Nanobody variants against aspartyl-tRNA amidotransferase

The surface of aspartyl-tRNA amidotransferase covered by this nanobody (VHH) was mostly helical, with an adjoining loop. It mixed glutamates and a few basic side chains with small and nonpolar residues.

Target sequence, possibly a single domain of the protein: MSLRKQIMDDLKAAMKAGQSDKVSQIRGITAKIKDLDVAARASGAEVADPDIISALRSMIKSRTESAKMYRDGGRPELAENEEGEIATIQSYLPPELSEGTLKAAIEEAVKATGAASMKDMGKVMGVLKERFGADLDPAKASGLVKARLSA

Starting nanobody: DVQLVESGGGLVQPGGSLRLSCAASGFIFSLHKMGWFRQAPGKEREFIGAISSRSGRTFYAVSVKGRFTISRDNSKNTLYLQMNSLRPEDTAVYYCAATTEATLYVSSYDYWGQGTLVTVSS

Backbone model:
Amino acid sequence: MSLRKQIMDDLKAAMKAGQSDKVSQIRGITAKIKDLDVAARASGAEVADPDIISALRSMIKSRTESAKMYRDGGRPELAENEEGEIATIQSYLPPELSEGTLKAAIEEAVKATGAASMKDMGKVMGVLKERFGADLDPAKASGLVKARLSA
Amino acid sequence: DVQLVESGGGLVQPGGSLRLSCAASGFIFSLHKMGWFRQAPGKEREFIGAISSRSGRTFYAVSVKGRFTISRDNSKNTLYLQMNSLRPEDTAVYYCAATTEATLYVSSYDYWGQGTLVTVSS
Repeated sequence: MSLRKQIMDDLKAAMKAGQSDKVSQIRGITAKIKDLDVAARASGAEVADPDIISALRSMIKSRTESAKMYRDGGRPELAENEEGEIATIQSYLPPELSEGTLKAAIEEAVKATGAASMKDMGKVMGVLKERFGADLDPAKASGLVKARLSA
Repeated sequence: DVQLVESGGGLVQPGGSLRLSCAASGFIFSLHKMGWFRQAPGKEREFIGAISSRSGRTFYAVSVKGRFTISRDNSKNTLYLQMNSLRPEDTAVYYCAATTEATLYVSSYDYWGQGTLVTVSS
């Protein structure tokens, strides 16, 4: 079942159950998907699950930064609102790849590509993306690859 | 020293109930989001649910929603997990964890308990 269908089914269920906070949170997700659809229309492309996953990860990153800003500014109630949205968005993402799994895969990719420095970043990331597909969070992986190639 | 100590695990029949407790010390409990995780043999540690530091807002994994209830008592520095309608698939070591970070990933949690074993078997 596609993420689009899952998200729409969850919206319907939340509306039937009268869960207004959940409805509002899911509508934020469907609004983002609509923005993706509009952007893709010019090329005739269809928004696929990997595109949605990428957008959801970007939404979590933005809300994580806002939550930190609110806590640092003494506004913990606003931080908790951001965290509630993160929880709903995160429920549609694949499970986090463990740091151990990523580090082992990075070592294998470095060996396979002969990577020696930051100029080889794209080669290593390409191997990881092919191996893990949508399960890979590119931002997390690139941070670990950068750490490995800079050592 | 930070400590999280889980208790209340044991053997229970399918359909039964258990209540887990997590006693916390060495940090300001009321400022931390608390979470429950579990790890079955041979599997990755799995998110169960979390509860916010001040509002009491709870979040649950789909696999346990409607069956498990998280609560906390900030005056006793204690986190609870009420588990109802237990299934053999719920057999795992259960961990409590604490964080001030926003996400619910395993990597977001700074403090972990040693775990308590729950076995659901007929």

Numbering runs sequentially along each chain and follows no antibody scheme. At the start, the binder's CDR2 loop lay against target residues from P76 to A87, while CDR3 met target T64 and the stretch from E83 to E96. All structures and binding effects described here were predicted by a model, and experiments might show otherwise. Each candidate carried changes to the binder and was compared with the baseline, the best design up to that point.

1. S55->G/L104->T was strongly disfavored by the calculation. Binder S55 had made hydrogen bonds to target E80, including through the backbone, while L104 had rested on target A87 and formed a backbone hydrogen bond to Q90. The candidate could not be placed reliably on the target. Losing the serine hydroxyl or shrinking the nonpolar side chain could each have been responsible.

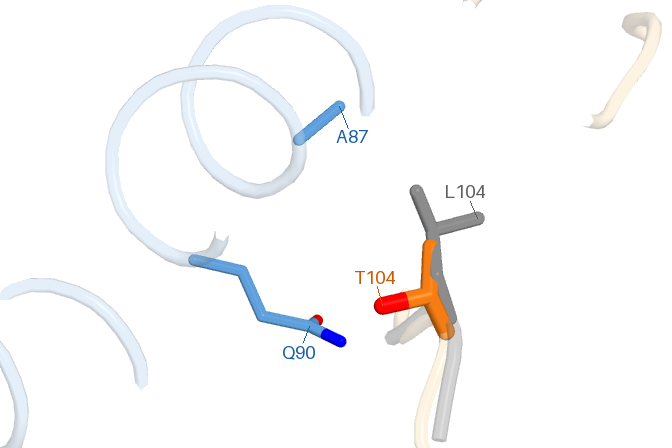
L104->T is overlaid on the baseline pose, with the old side chain in gray, the new one in orange and target A87 and Q90 in blue. The close-ups each come from a single predicted structure, whose polar contacts are dashed; some don't hold up in repeat predictions, and the text doesn't count them.

2. With R54->S/Y105->L, predicted affinity was much lower. In the baseline, R54 lay against target P76, formed a salt bridge with E77 and made a backbone hydrogen bond to E80, while binder Y105 covered target Q90 and E96. No dependable binding mode emerged for the candidate. Both replacements were smaller and may have left their sites poorly filled.

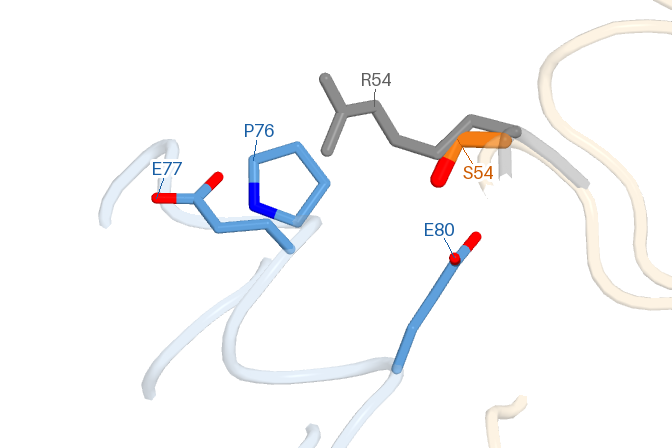
R54->S is superimposed on the baseline pose beside target P76, E77 and E80.

3. S52->R/Y105->L underperformed badly in silico. Binder S52 had only grazed target E80, and the model gave no trustworthy arrangement to show whether arginine could pair with that glutamate. The loss of the tyrosine ring from target Q90 and E96 was shared with candidate 2, making it a plausible common cause.

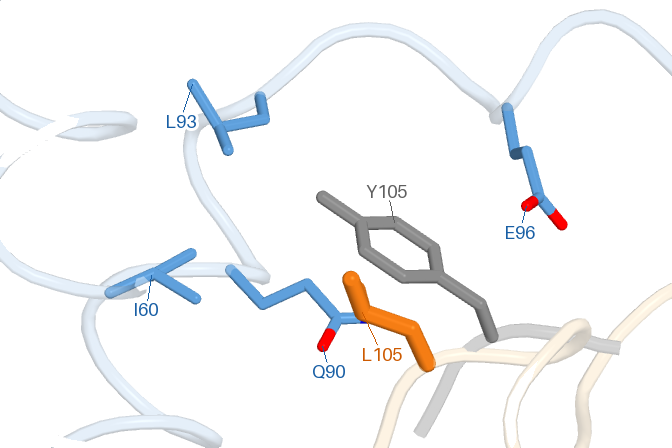
Y105->L is laid onto the baseline pose among target I60, Q90, L93 and E96.

4. R57->K/T103->N was far less likely to bind, by the model. Binder R57 had hydrogen-bonded to target N81 and the backbone of E80, and T103 had leaned on target I86. The new contacts were uncertain. Lysine retains the charge but lacks arginine's spread of hydrogen-bond donors, and asparagine lacks threonine's methyl group, so either change may have removed something useful.

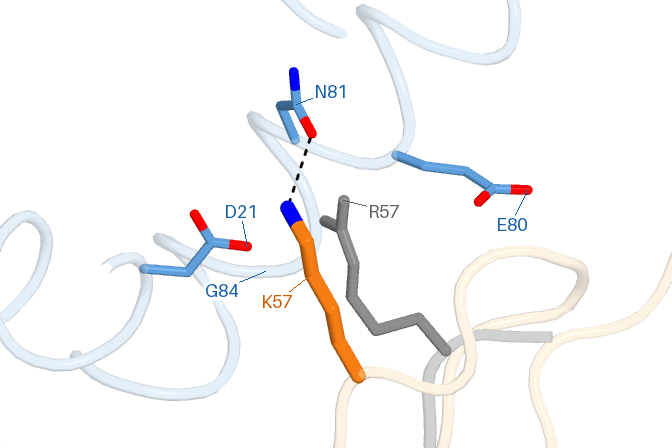
R57->K is shown with target E80, N81 and G84.

5. The calculation disfavored S53->R/R57->N. The changes replaced a serine that hydrogen-bonded to target E80 and an arginine that reached both E80 and N81. Although the pair in effect just moved a positive charge within CDR2, the complex became poorly defined. Side-chain length and placement may therefore have mattered more than the loop's net charge.

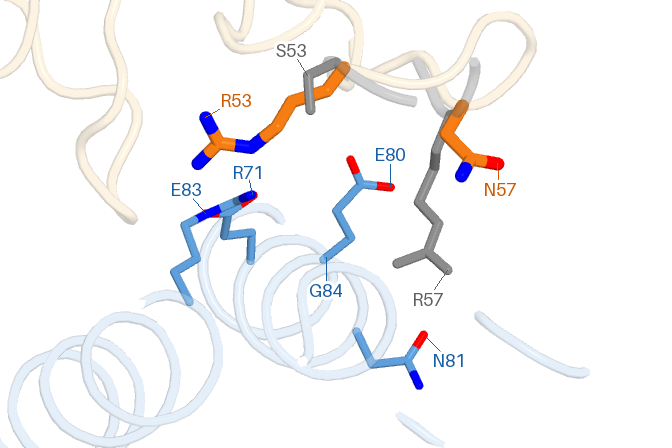
S53->R/R57->N is overlaid on the baseline pose near target R71, E80, N81 and E83.

6. Y105->L alone was predicted to be severely damaging. With leucine in place of the tyrosine that had lain across target Q90 and E96, the model found no convincing docking. A broad, flat ring with a hydroxyl probably suited these polar side chains better than a branched aliphatic group. This change could have accounted for the results of candidates 2 and 3, leaving their other changes unjudged.

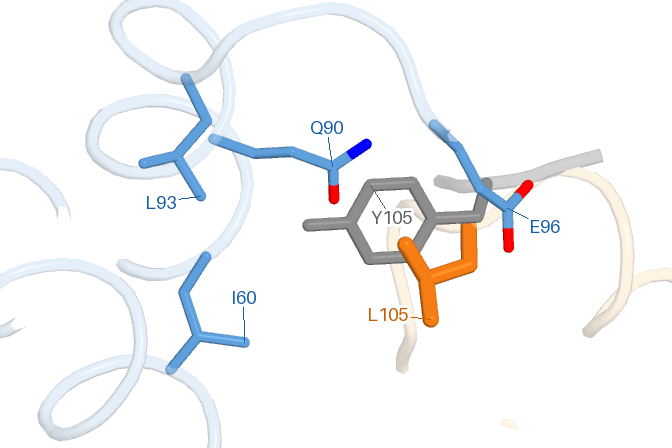
Y105->L appears on the baseline pose with target I60, Q90, L93 and E96.

7. Predicted affinity was far lower for E101->D/L104->I. Binder E101 had made only glancing contact with target E83, whereas L104 had sat on target A87 with a backbone hydrogen bond to Q90. The candidate's position was unresolved, so contacts could not explain why two such conservative changes cost so much.

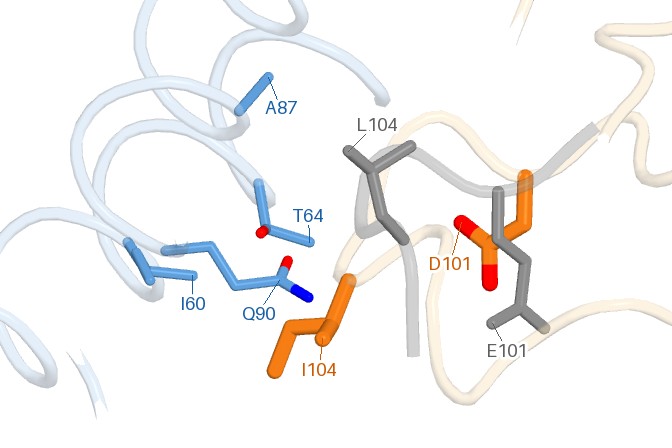
E101->D/L104->I is superimposed on the baseline pose with target I60, T64, A87 and Q90.

8. R54->S/A102->V underperformed by a wide margin in silico. Serine could not reproduce the salt bridge from R54 to target E77, and valine added branching where A102 had fitted against target T64 and E83. Without a reliable complex, lost contact and crowding both remained possible explanations. The starting design was still the baseline.

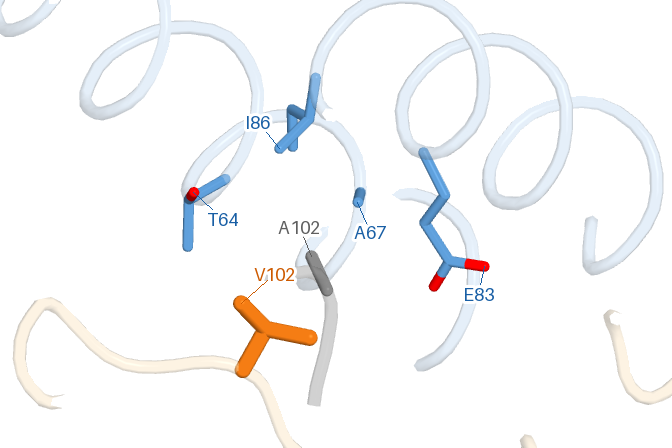
A102->V is laid onto the baseline pose beside target T64, A67, E83 and I86.

9. S53->D was favored by the calculation and became the baseline. The serine's hydrogen bond to target E80 gave way to a salt bridge with target R71. Binder K33 also gained packing and a salt bridge with target E83. These pairings apparently outweighed the like charges brought together, with D53 near target E80 and E83, and K33 near target R71.

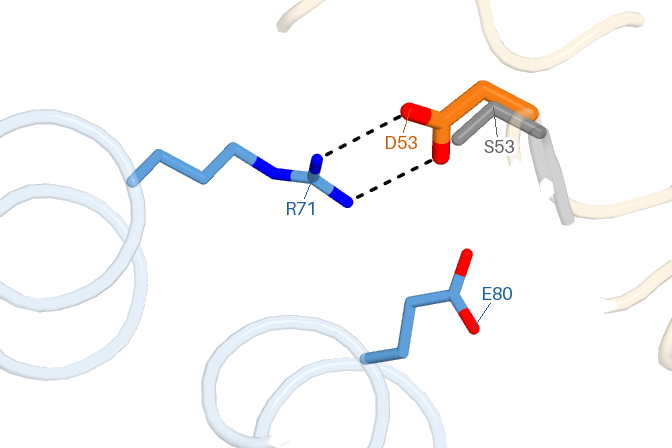
S53->D is shown with target R71 and E80.

10. R54->F/L104->F outperformed the baseline in silico, and both changes were carried forward. By now R54 packed against target P76 and E77 without a salt bridge, and phenylalanine extended that packing to E80. Binder F104 spread from target A87 onto E83 and I86, and both positions kept their backbone hydrogen bonds. Elsewhere, binder S52 gained packing and a hydrogen bond with target E80, while K33 lost its contacts with target E83 and its proximity to R71. Broader coverage of the helical surface probably helped, though neither ring was tested alone.

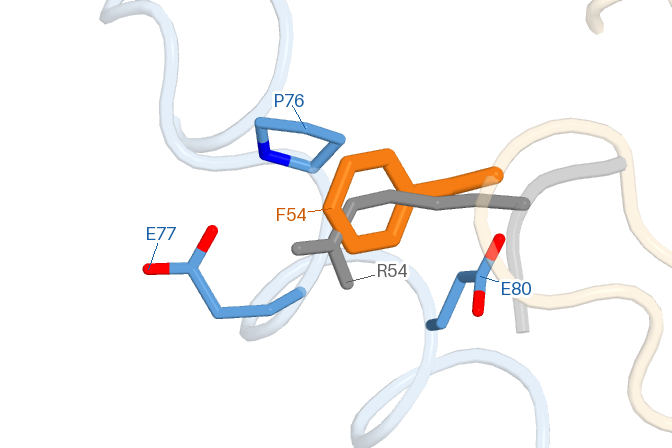
R54->F is drawn beside target P76, E77 and E80.

11. F59->Y/Y109->F was predicted to be advantageous and joined the baseline. Binder Y59 lay over target G84 and A87 just as phenylalanine had, where small residues leave room for a ring. Position 109 had no persistent target contact before or after. Binder R57 gained a salt bridge with target E80, suggesting an indirect effect, but contacts at the changed positions did not explain the gain.

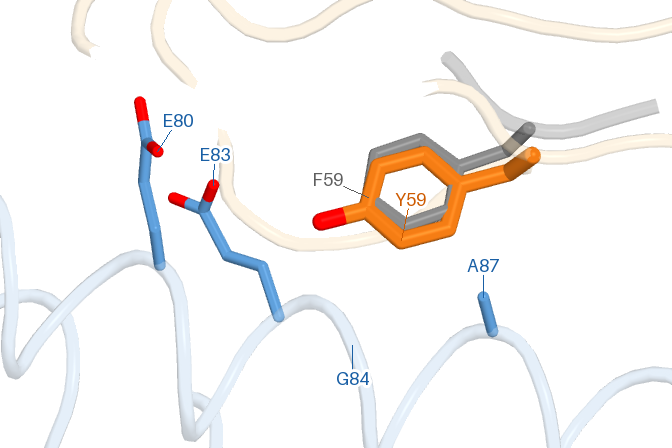
F59->Y is shown with target E80, E83, G84 and A87.

12. The model rated F54->S/T103->V much less likely to bind. Binder F54 had covered target P76, E77 and E80, whereas T103 only brushed target I60, T64, I86 and Q90 in this baseline. The new geometry was unreliable. Every candidate with serine at 54 had fared poorly, consistent with a need for bulk there, although each had carried a second change.

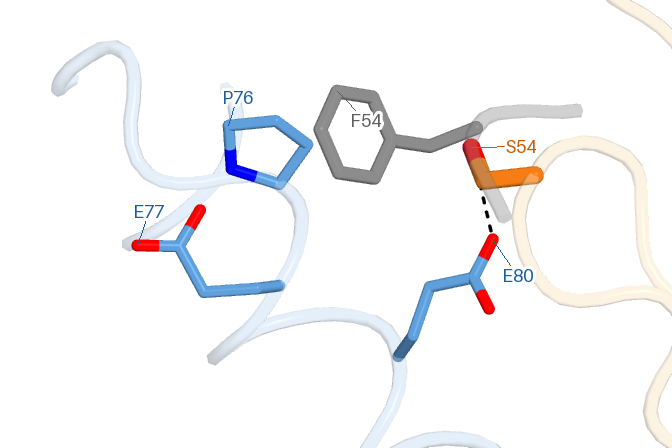
F54->S appears alongside target P76, E77 and E80.

13. S52->N/S55->K was heavily disfavored by the calculation. Binder N52 still touched target E80, but its hydrogen bond went to E83 instead. Binder K55 kept only the backbone hydrogen bond to target E80 and formed no salt bridge. The paired serines thus seemed to serve this glutamate better than longer side chains, even with a complementary charge.

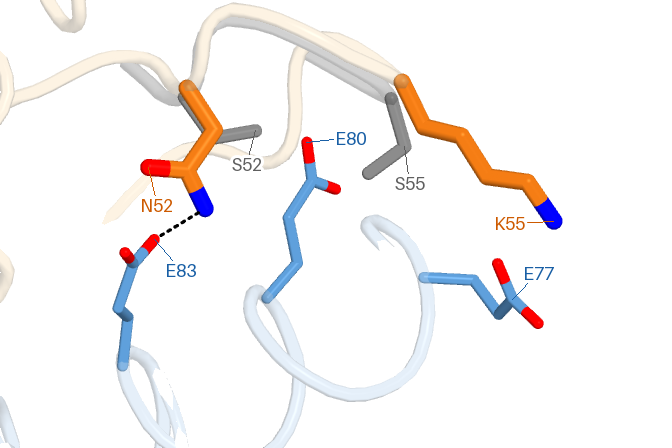
S52->N/S55->K is shown with target E77, E80 and E83.

14. For D53->E/V106->K, predicted affinity was sharply lower. Binder D53 had formed the salt bridge with target R71, and V106 a backbone hydrogen bond with target E96. The model did not settle on a binding mode. A longer acid may have fitted poorly near target E80 and E83, or lysine may have disturbed CDR3.

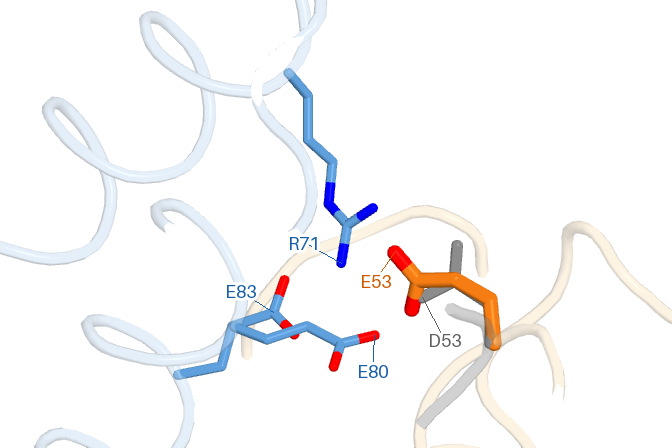
D53->E is overlaid on the baseline pose near target R71, E80 and E83.

15. D53->S/A102->P had higher predicted affinity and became the baseline. Restoring S53 gave up the salt bridge to target R71, but removed an acid from beside E80 and E83 and provided a backbone hydrogen bond to E80. Where A102 had touched target T64 and E83, proline met T64, A67 and I86. Binder K33 regained its packing and salt bridge with target E83. Since aspartate had earlier outperformed serine, proline's nonpolar, rigid ring was a plausible source of the gain, but it was not tested separately.

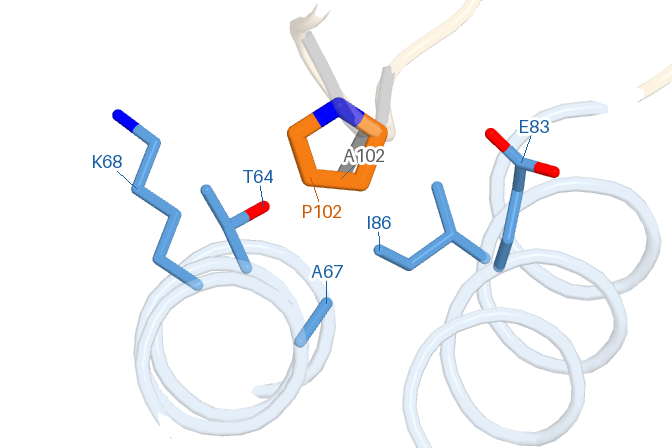
A102->P is drawn among target T64, A67, K68, E83 and I86.

16. S55->I/Y105->W was predicted to be tolerated, with essentially no net change, and the baseline was kept. Binder I55 traded the hydroxyl's hydrogen bond for packing against target E77 and E80, retaining the backbone bond. Binder W105 still covered target Q90 and E96 and also reached L93. Around target E80, binder S53 gained a hydrogen bond, F54 and R57 lost packing, and R57 lost its salt bridge. Gains and losses may have cancelled.

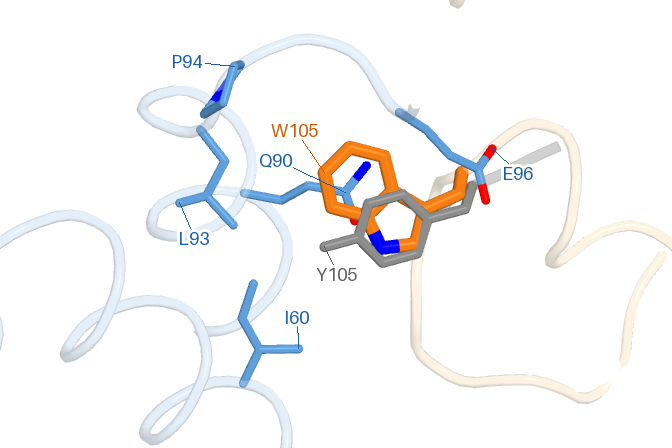
Y105->W is shown with target Q90, L93, P94 and E96.

The best design of the series was candidate 15, which far outperformed the start in silico and had a confidently modelled interface. It differed from the start by R54->F/F59->Y/A102->P/L104->F/Y109->F.

Final nanobody: DVQLVESGGGLVQPGGSLRLSCAASGFIFSLHKMGWFRQAPGKEREFIGAISSFSGRTYYAVSVKGRFTISRDNSKNTLYLQMNSLRPEDTAVYYCAATTEPTFYVSSFDYWGQGTLVTVSS

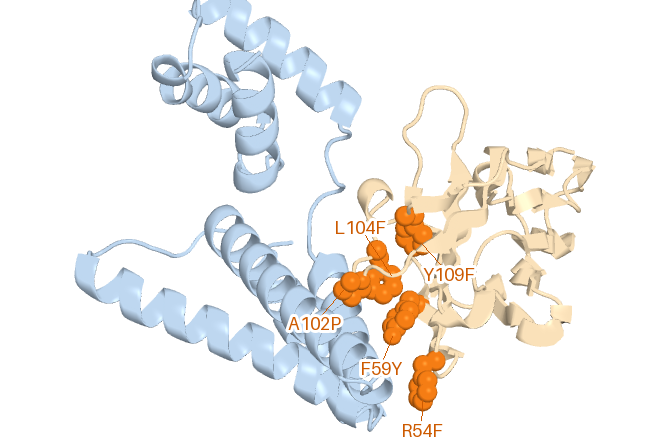
The whole final complex is shown with the target in pale blue, the binder in pale orange and side chains that differ from the start as orange spheres.

Against this target, the predictions favored a polar grip on E80 flanked by rings. Binder S52, S53 and S55 hydrogen-bonded to that glutamate, and R57 engaged both it and target N81. Aspartate at 53 offered an alternative pairing with target R71. Further salt bridges joined binder K33 to target E83 and binder E101 to target K68.

The favored packing placed binder F54 on target P76, E77 and E80, and Y59 on target G84 and A87. In CDR3, P102 met target T64, A67 and I86, T103 met target I86, and F104 spanned target E83, I86 and A87. An aromatic residue at binder 105 covered target Q90 and E96, supported by hydrogen bonds from binder S107 to that glutamate.

The clearest change to avoid, by the model, was leucine at binder 105. On the weaker evidence of paired changes, the predictions also discouraged serine at 54, replacing R57 or T103, and adding lysine or arginine to CDR2 merely because the facing surface was acidic.